Q: The target is a tail assembly chaperone from Mycolicibacter, and the binder is a 66-residue minibinder.

Target sequence: MSDDVTVDRPEFGNYPAGTEVFSAKFDAEDFLDPEFNDGREYPDGAIISIKRGKPIPQAWIIRHAGMDYDLRLKLYLKIFADDDALMAIFDLNDEAYKEFFDAWDEDGGVTPGKSPRSTKPSKRKKRR

Starting design: VSPRDLAILQSFSRFLRRAERKVRRAEARGSPVYEIHRRKYREFLAAFNAFLRFNRLTLAEFERLQ

This is the structural model for those sequences.
């Protein structure tokens, strides 16, 4: 176990007070094993938070509309997630990774729209 | 390139170096899951490269701006 990457708290993503966030909750089994995560360990009940975008300017959306949708999602994720949250998302197993993006999309994701649908962490995934 | 887009590119580049390191270490350890990290790394790398192109930058030009 690497001491250099030990995570001490269940929450990943640190933003200024009052920042609106989308959050999803995971258990340790939803992450790839620490041996293969450069020693990062994740707790049961880990909460990954990213900023909810303010309405993205129409001109910015149009500028990037020619970019493949999946690539735009990764770009926007980099914009809305701090490094800690982004690395936690990167460390999710394939099923949990897909569930994060599905939950984010249901919350409104990067689609211009109305108010966020939920302030609670997304559905937890059970092992097995 | 705008200062905002440059800052995003710089942050993205830092993340990609960390992600690449994870892929290489997982592969070196014979991890059965290194392909999961590798696939994600490639997706983020592709997004980074697409964002460079939208800013009319090559990687070399970006590196000179840092």
């Amino acid at each position: 176990m690497s001491d250099d990457v030990t995570v001490d708290r269940p929450e990943f993503g640190n933003y200024p007070a009052g920042t609106e966030v989308f959050s999803a909750k995971f258990d340790a089994e939803d992450f790839l094993d620490p041996e293969f995560n450069d020693g990062r360990e994740y707790p049961d009940g880990a909460i990954i938070s990213i900023k909810r975008g303010k309405p993205i300017p129409q001109a910015w959306i149009i500028r990037h509309a020619g970019m493949d949708y999946d690539l735009r999602l990764k770009l926007y994720l980099k914009i809305f997630a701090d490094d800690d949250a982004l690395m936690a998302i990167f460390d999710l197993n394939d099923e949990a990774y897909k569930e994060f993006f599905d939950a984010w999309d249901e919350d409104g994701g990067v689609t211009p729209g109305k108010s966020p649908r939920s302030t609670k962490p997304s559905k937890r995934k059970k092992r097995r | 390139v705008s200062p905002r887009d440059l800052a995003i590119l710089q942050s993205f580049s830092r993340f990609l170096r960390r992600a690449e390191r994870k892929v290489r270490r997982a592969e070196a350890r014979g991890s059965p899951v290194y392909e999961i990290h590798r696939r994600k790394y490639r997706e983020f790398l592709a997004a980074f490269n697409a964002f460079l192109r939208f800013n009319r930058l090559t990687l070399a030009e970006f590196e000179r701006l840092q």

How does this design sit on the target?

A: It uses two helices and their connecting loop. Binder Phe12, Phe15, Phe44 and Phe51 cover a largely hydrophobic surface that includes target Leu75, Leu86 and Phe90. Nearby, binder Lys22, Arg25 and Arg39 pair with target Asp91, Asp38 and Asp94, respectively. All structures and outcomes here are computed, not measured.

Q: What happens when the binder has tyrosine in place of Ser11 and isoleucine in place of Glu43?

A: Predicted affinity falls sharply. Ser11, in the first helix, hydrogen-bonds to target Lys78, while Glu43, in the second, forms a salt bridge with target Lys74. Isoleucine cannot keep that charge pair, but the candidate has no reliable modelled placement, and this comparison cannot separate the substitutions.

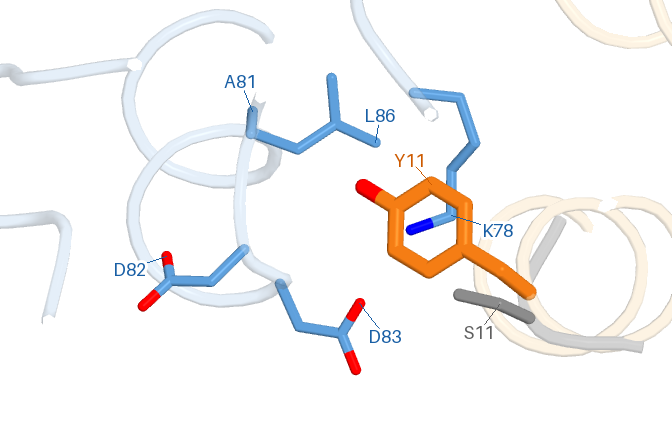
Tyrosine (orange) in place of Ser11 (gray), overlaid on the earlier pose, with target Lys78, Asp82 and Asp83 in blue. In every panel, a dashed line is a polar contact in that particular model; the text follows the consensus of the predictions, so the two can differ.

Q: What about leucine in place of Phe44, in the second helix?

A: It is a far poorer predicted binder. Phe44 nestles among target Lys74, Leu77, Leu86 and Phe90, and with leucine the binding arrangement becomes uncertain. Hydrophobicity alone seems insufficient: the site probably needs the larger, flat ring.

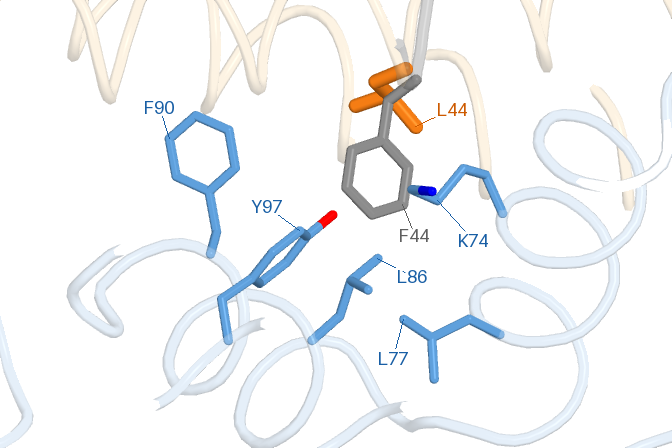
Leucine in place of Phe44, overlaid on the earlier pose near target Leu77, Leu86 and Phe90.

Q: And tyrosine in place of Lys22, in the first helix?

A: That candidate comes out far behind. Lys22 makes a salt bridge with target Asp91 and a hydrogen bond to the backbone of target Asn37. Tyrosine loses both, along with contact with target Phe90, and hydrogen-bonds to target Arg40 instead. The new bond apparently cannot replace a positive charge beside an acidic residue.

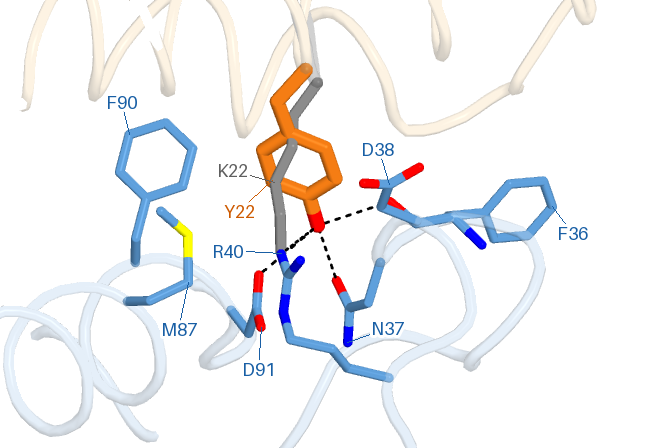
Tyrosine in place of Lys22, with target Asn37, Arg40 and Asp91.

Q: How does valine in place of Ala26 fare?

A: Predicted affinity is about unchanged, so the starting design stays. Alanine, late in the first helix, has no steady partner, whereas valine reaches target Phe36, Asn37 and Asp38. Losses elsewhere, including the hydrogen bond from binder Lys22 to target Asn37, may cancel the gain.

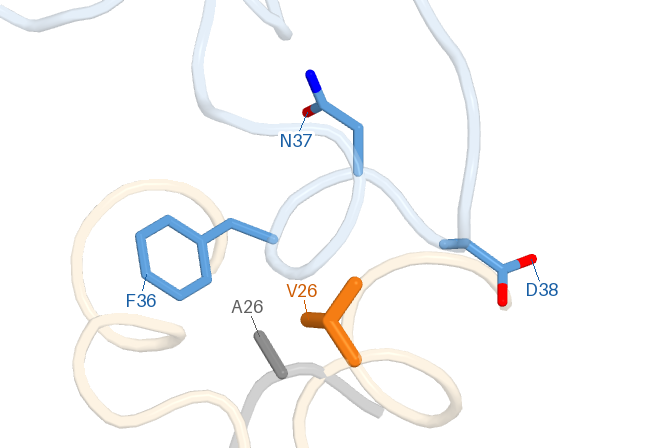
Valine in place of Ala26, with target Phe36, Asn37 and Asp38.

Q: What does arginine in place of Lys40 do, in the second helix?

A: Predicted affinity rises, and this becomes the best design so far. Lysine lies against target Phe90 and Tyr97 and hydrogen-bonds to the target backbone at Phe90 and Leu92. Arginine keeps all that, adding a backbone bond at target Asn93 and a salt bridge with target Asp94. Its broad, charged tip offers more hydrogen-bond donors, which likely suits this cluster of oxygen atoms.

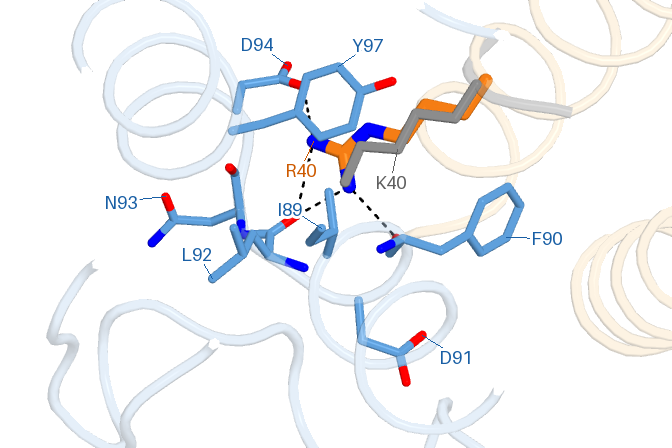
Arginine in place of Lys40, with target Phe90, Leu92, Asn93 and Asp94.

Q: With that arginine carried forward, what about tyrosine in place of Asp5?

A: It is predicted to bind much worse. Asp5, early in the first helix, hydrogen-bonds to target Trp60 in the best design so far and pairs with target Arg63 in the starting one. Tyrosine's contacts are unresolved, but a bulky neutral ring may be a poor substitute for a small acid here.

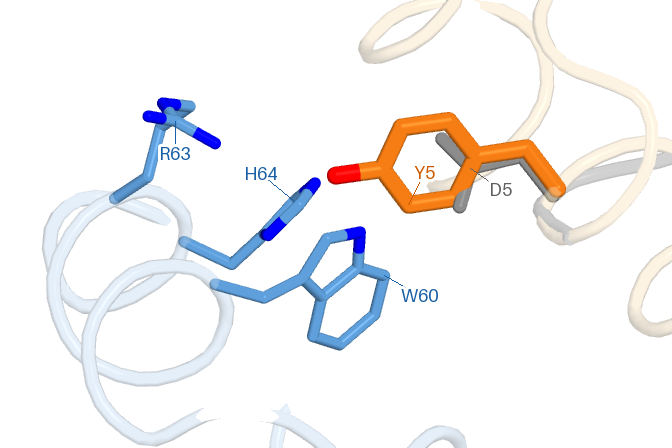
Tyrosine in place of Asp5, overlaid on the earlier pose near target Trp60, Arg63 and His64.

Q: Suppose the binder takes leucine in place of Ala26 and serine in place of Ala47?

A: This candidate comes out ahead, and both substitutions are carried forward. Leucine touches target Asn37, where alanine has no steady contact. In the second helix, Ala47 rests against target Leu71 and Lys74; serine keeps the Leu71 contact and hydrogen-bonds to the target backbone at Leu71 and Leu75. Binder Arg18 also gains a salt bridge with target Asp84, though some contacts elsewhere disappear. Neither substitution can be credited alone.

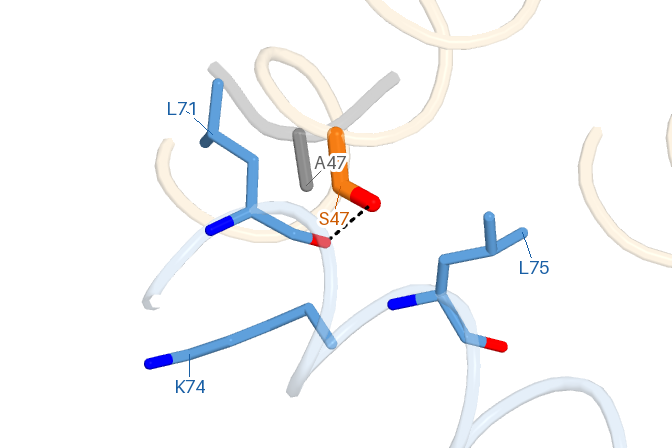
Serine in place of Ala47, with target Leu71, Lys74 and Leu75.

Q: What about leucine in place of Arg18 with glycine in place of Ser47?

A: The prediction is roughly level with the best design so far, and neither is kept. Leucine gives up the salt bridge with target Asp84 and only grazes target Asp83. Glycine loses serine's hydrogen bonds and just brushes target Leu71, which binder Ala50 now meets. The contacts do not explain why these losses cost so little.

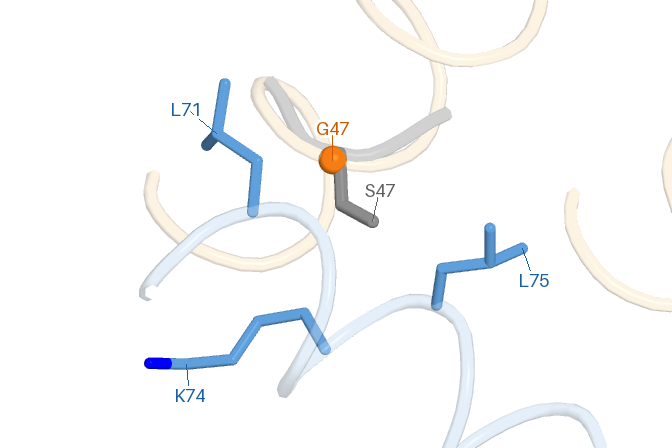
Glycine in place of Ser47, with target Leu71, Lys74 and Leu75.

Q: And alanine in place of Ser31 with proline in place of Phe44?

A: The pair scores far below the best design so far. Alanine lacks the hydroxyl of Ser31, a loop residue that hydrogen-bonds to the backbone of target Phe36. Proline removes the ring lying against target Phe90 and tends to disrupt helices. No dependable complex emerges; the earlier leucine result makes position 44 the likelier cause.

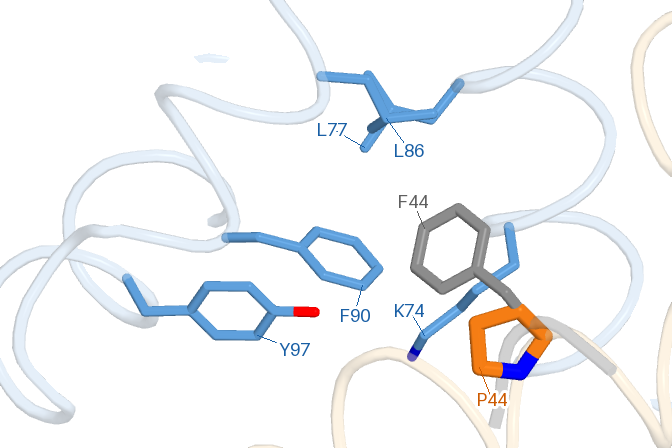
Proline in place of Phe44, overlaid on the earlier pose near target Leu77, Leu86 and Phe90.

Q: What does tyrosine in place of Ser11 do by itself?

A: Predicted affinity drops steeply. The binder cannot be placed with confidence, so this substitution is damaging even with binder Glu43 intact. The spot where serine bonds to target Lys78 may lack room for a ring.

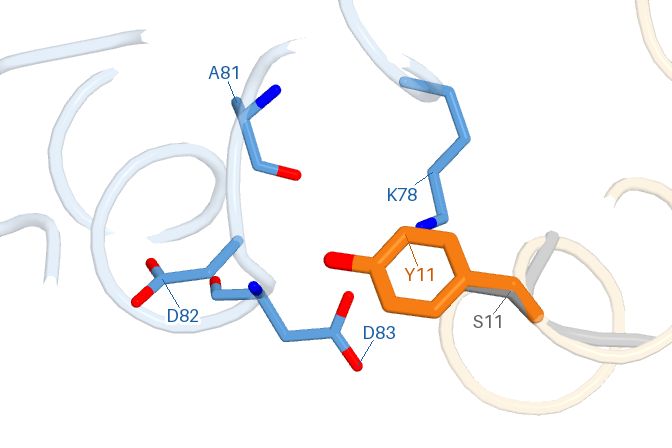
Tyrosine in place of Ser11, overlaid on the earlier pose near target Lys78, Ala81 and Asp83.

Q: How about alanine in place of Arg40 with leucine in place of Phe44?

A: This is a much poorer predicted binder. Alanine cannot reproduce arginine's bonds to the target backbone and target Asp94, and leucine removes the ring beside target Leu77 and Leu86. The new arrangement is uncertain. Since that leucine is already very costly alone, alanine's share is unknown.

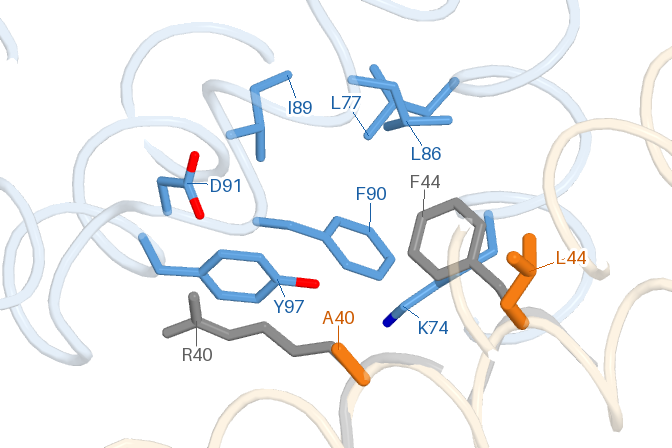
Alanine in place of Arg40 and leucine in place of Phe44, overlaid on the earlier pose near target Leu77, Phe90 and Tyr97.

Q: What follows from glutamate in place of Phe15, in the first helix?

A: The candidate comes out far behind in the prediction. Phe15 spans target Lys78, Asp83, Leu86, Met87 and Phe90. No trustworthy contacts are available for glutamate, but it would presumably bury a charge against hydrophobic side chains, close to the like charge of target Asp83.

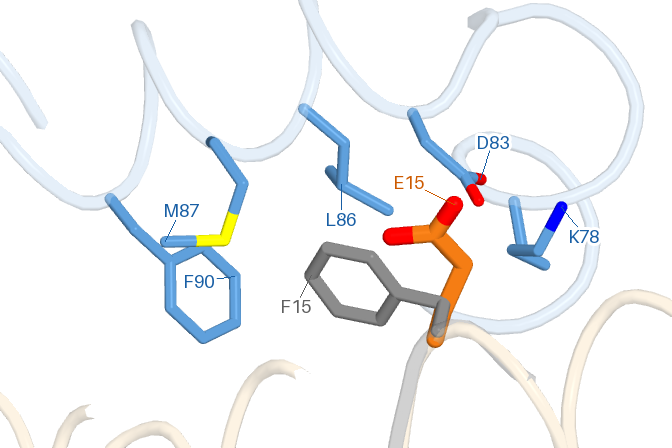
Glutamate in place of Phe15, overlaid on the earlier pose near target Asp83, Leu86, Met87 and Phe90.

Q: And valine in place of Arg4 with tyrosine in place of Arg40?

A: Together they are predicted to bind far worse. Arg4, in the first helix, leans on target Trp60, and binder Arg40 supplies a charge for target Asp94 that tyrosine lacks. With the candidate's placement unresolved, either substitution or both could be responsible.

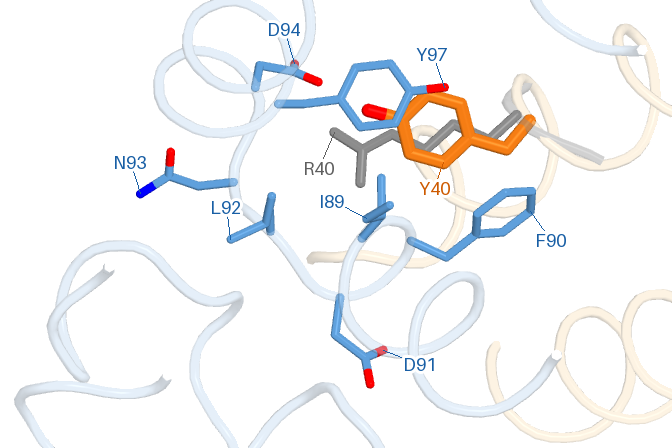
Tyrosine in place of Arg40, overlaid on the earlier pose near target Phe90, Asp94 and Tyr97.

Q: What about histidine in place of Arg40?

A: Predicted affinity falls a long way. Histidine still touches target Phe90 and Tyr97, but loses the backbone hydrogen bonds and the salt bridge with target Asp94. Binder Arg18 also parts from target Asp84. Histidine is shorter and mostly neutral, which suggests that reach and charge matter here beyond simple contact.

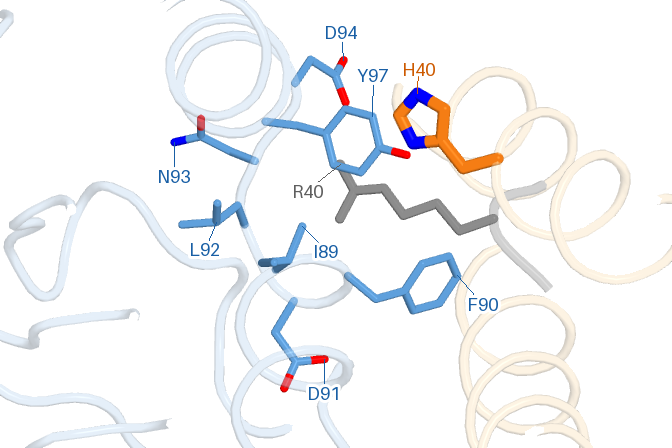
Histidine in place of Arg40, with target Phe90, Leu92, Asp94 and Tyr97.

Q: How does tyrosine in place of Phe12 compare?

A: It scores below the best design so far. Either ring, projecting from the first helix, meets target Leu75 and Lys78. Elsewhere, binder Phe15 loses target Asp83 and binder Ala19 gains target Phe90. These contacts offer no clear explanation, though partly burying the added hydroxyl may carry a cost.

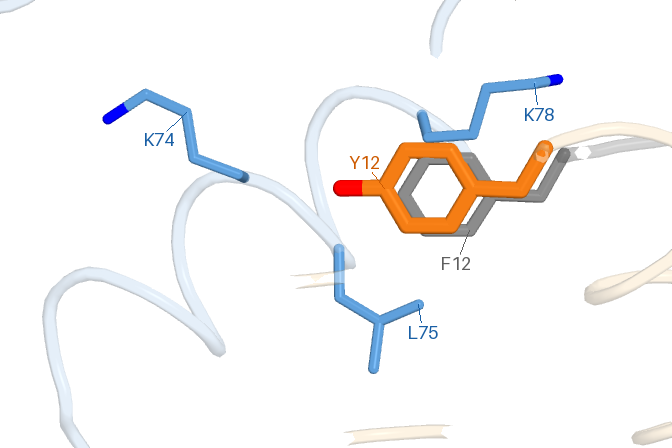
Tyrosine in place of Phe12, with target Lys74, Leu75 and Lys78.

Q: What about tyrosine in place of Leu26 with phenylalanine in place of Pro32?

A: That candidate is predicted to bind much worse. Leu26 touches target Asn37 and Pro32 rests against target Phe36, while the new rings cannot be reliably positioned. Crowding is plausible, as is a looser binder loop without proline, but the effects are not separated.

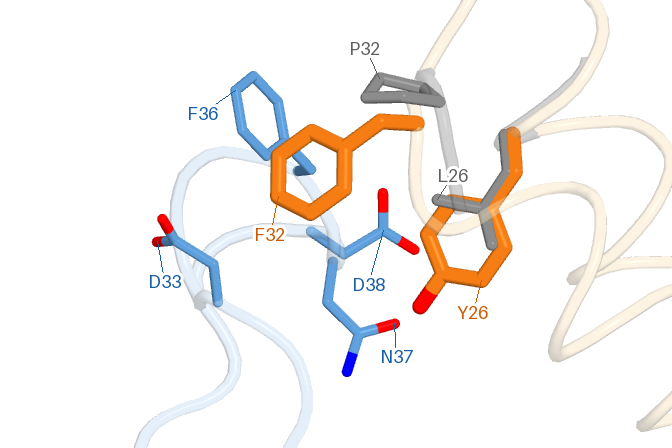
Tyrosine in place of Leu26 and phenylalanine in place of Pro32, overlaid on the earlier pose near target Phe36, Asn37 and Asp38.

Q: Which design is best overall?

A: The one with leucine in place of Ala26, arginine in place of Lys40 and serine in place of Ala47. It is predicted to bind far better than the starting design, with a confidently modelled interface.

Final design: VSPRDLAILQSFSRFLRRAERKVRRLEARGSPVYEIHRRRYREFLASFNAFLRFNRLTLAEFERLQ

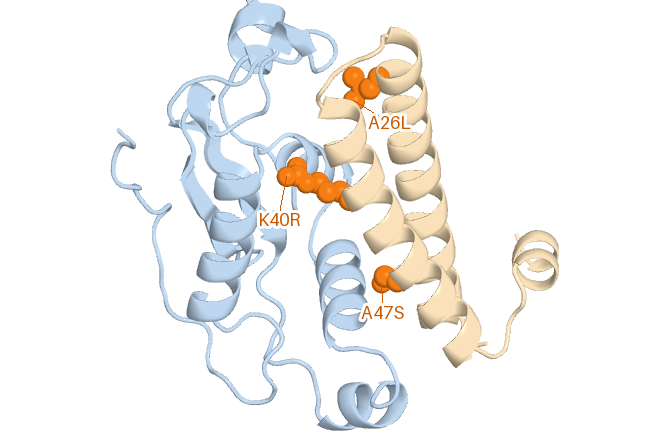
The whole final complex, with the target pale blue, the binder pale orange and the substituted side chains as orange spheres.

Q: What does this target want from a binder?

A: The predictions favor phenylalanines at binder positions 12, 15 and 44, against the target surface formed by Leu75, Leu77, Leu86, Met87 and Phe90. They disfavor an added hydroxyl at 12, an acid at 15 and the smaller leucine at 44.

Around that core, they favor long, positive side chains: arginine at binder position 40, reaching target Asp94 and the nearby backbone, and lysine at 22, facing target Asp91. Small polar residues suit binder positions 5 and 11. Tyrosine at 5, 11 or 22, or histidine at 40, sharply lowers predicted affinity.

Binder Leu26 and Ser47 are favored as a pair, with their separate contributions unknown. Positions 18 and 47 appear more tolerant, at least when changed together, so a modelled salt bridge or hydrogen bond is not necessarily one that predicted binding depends on.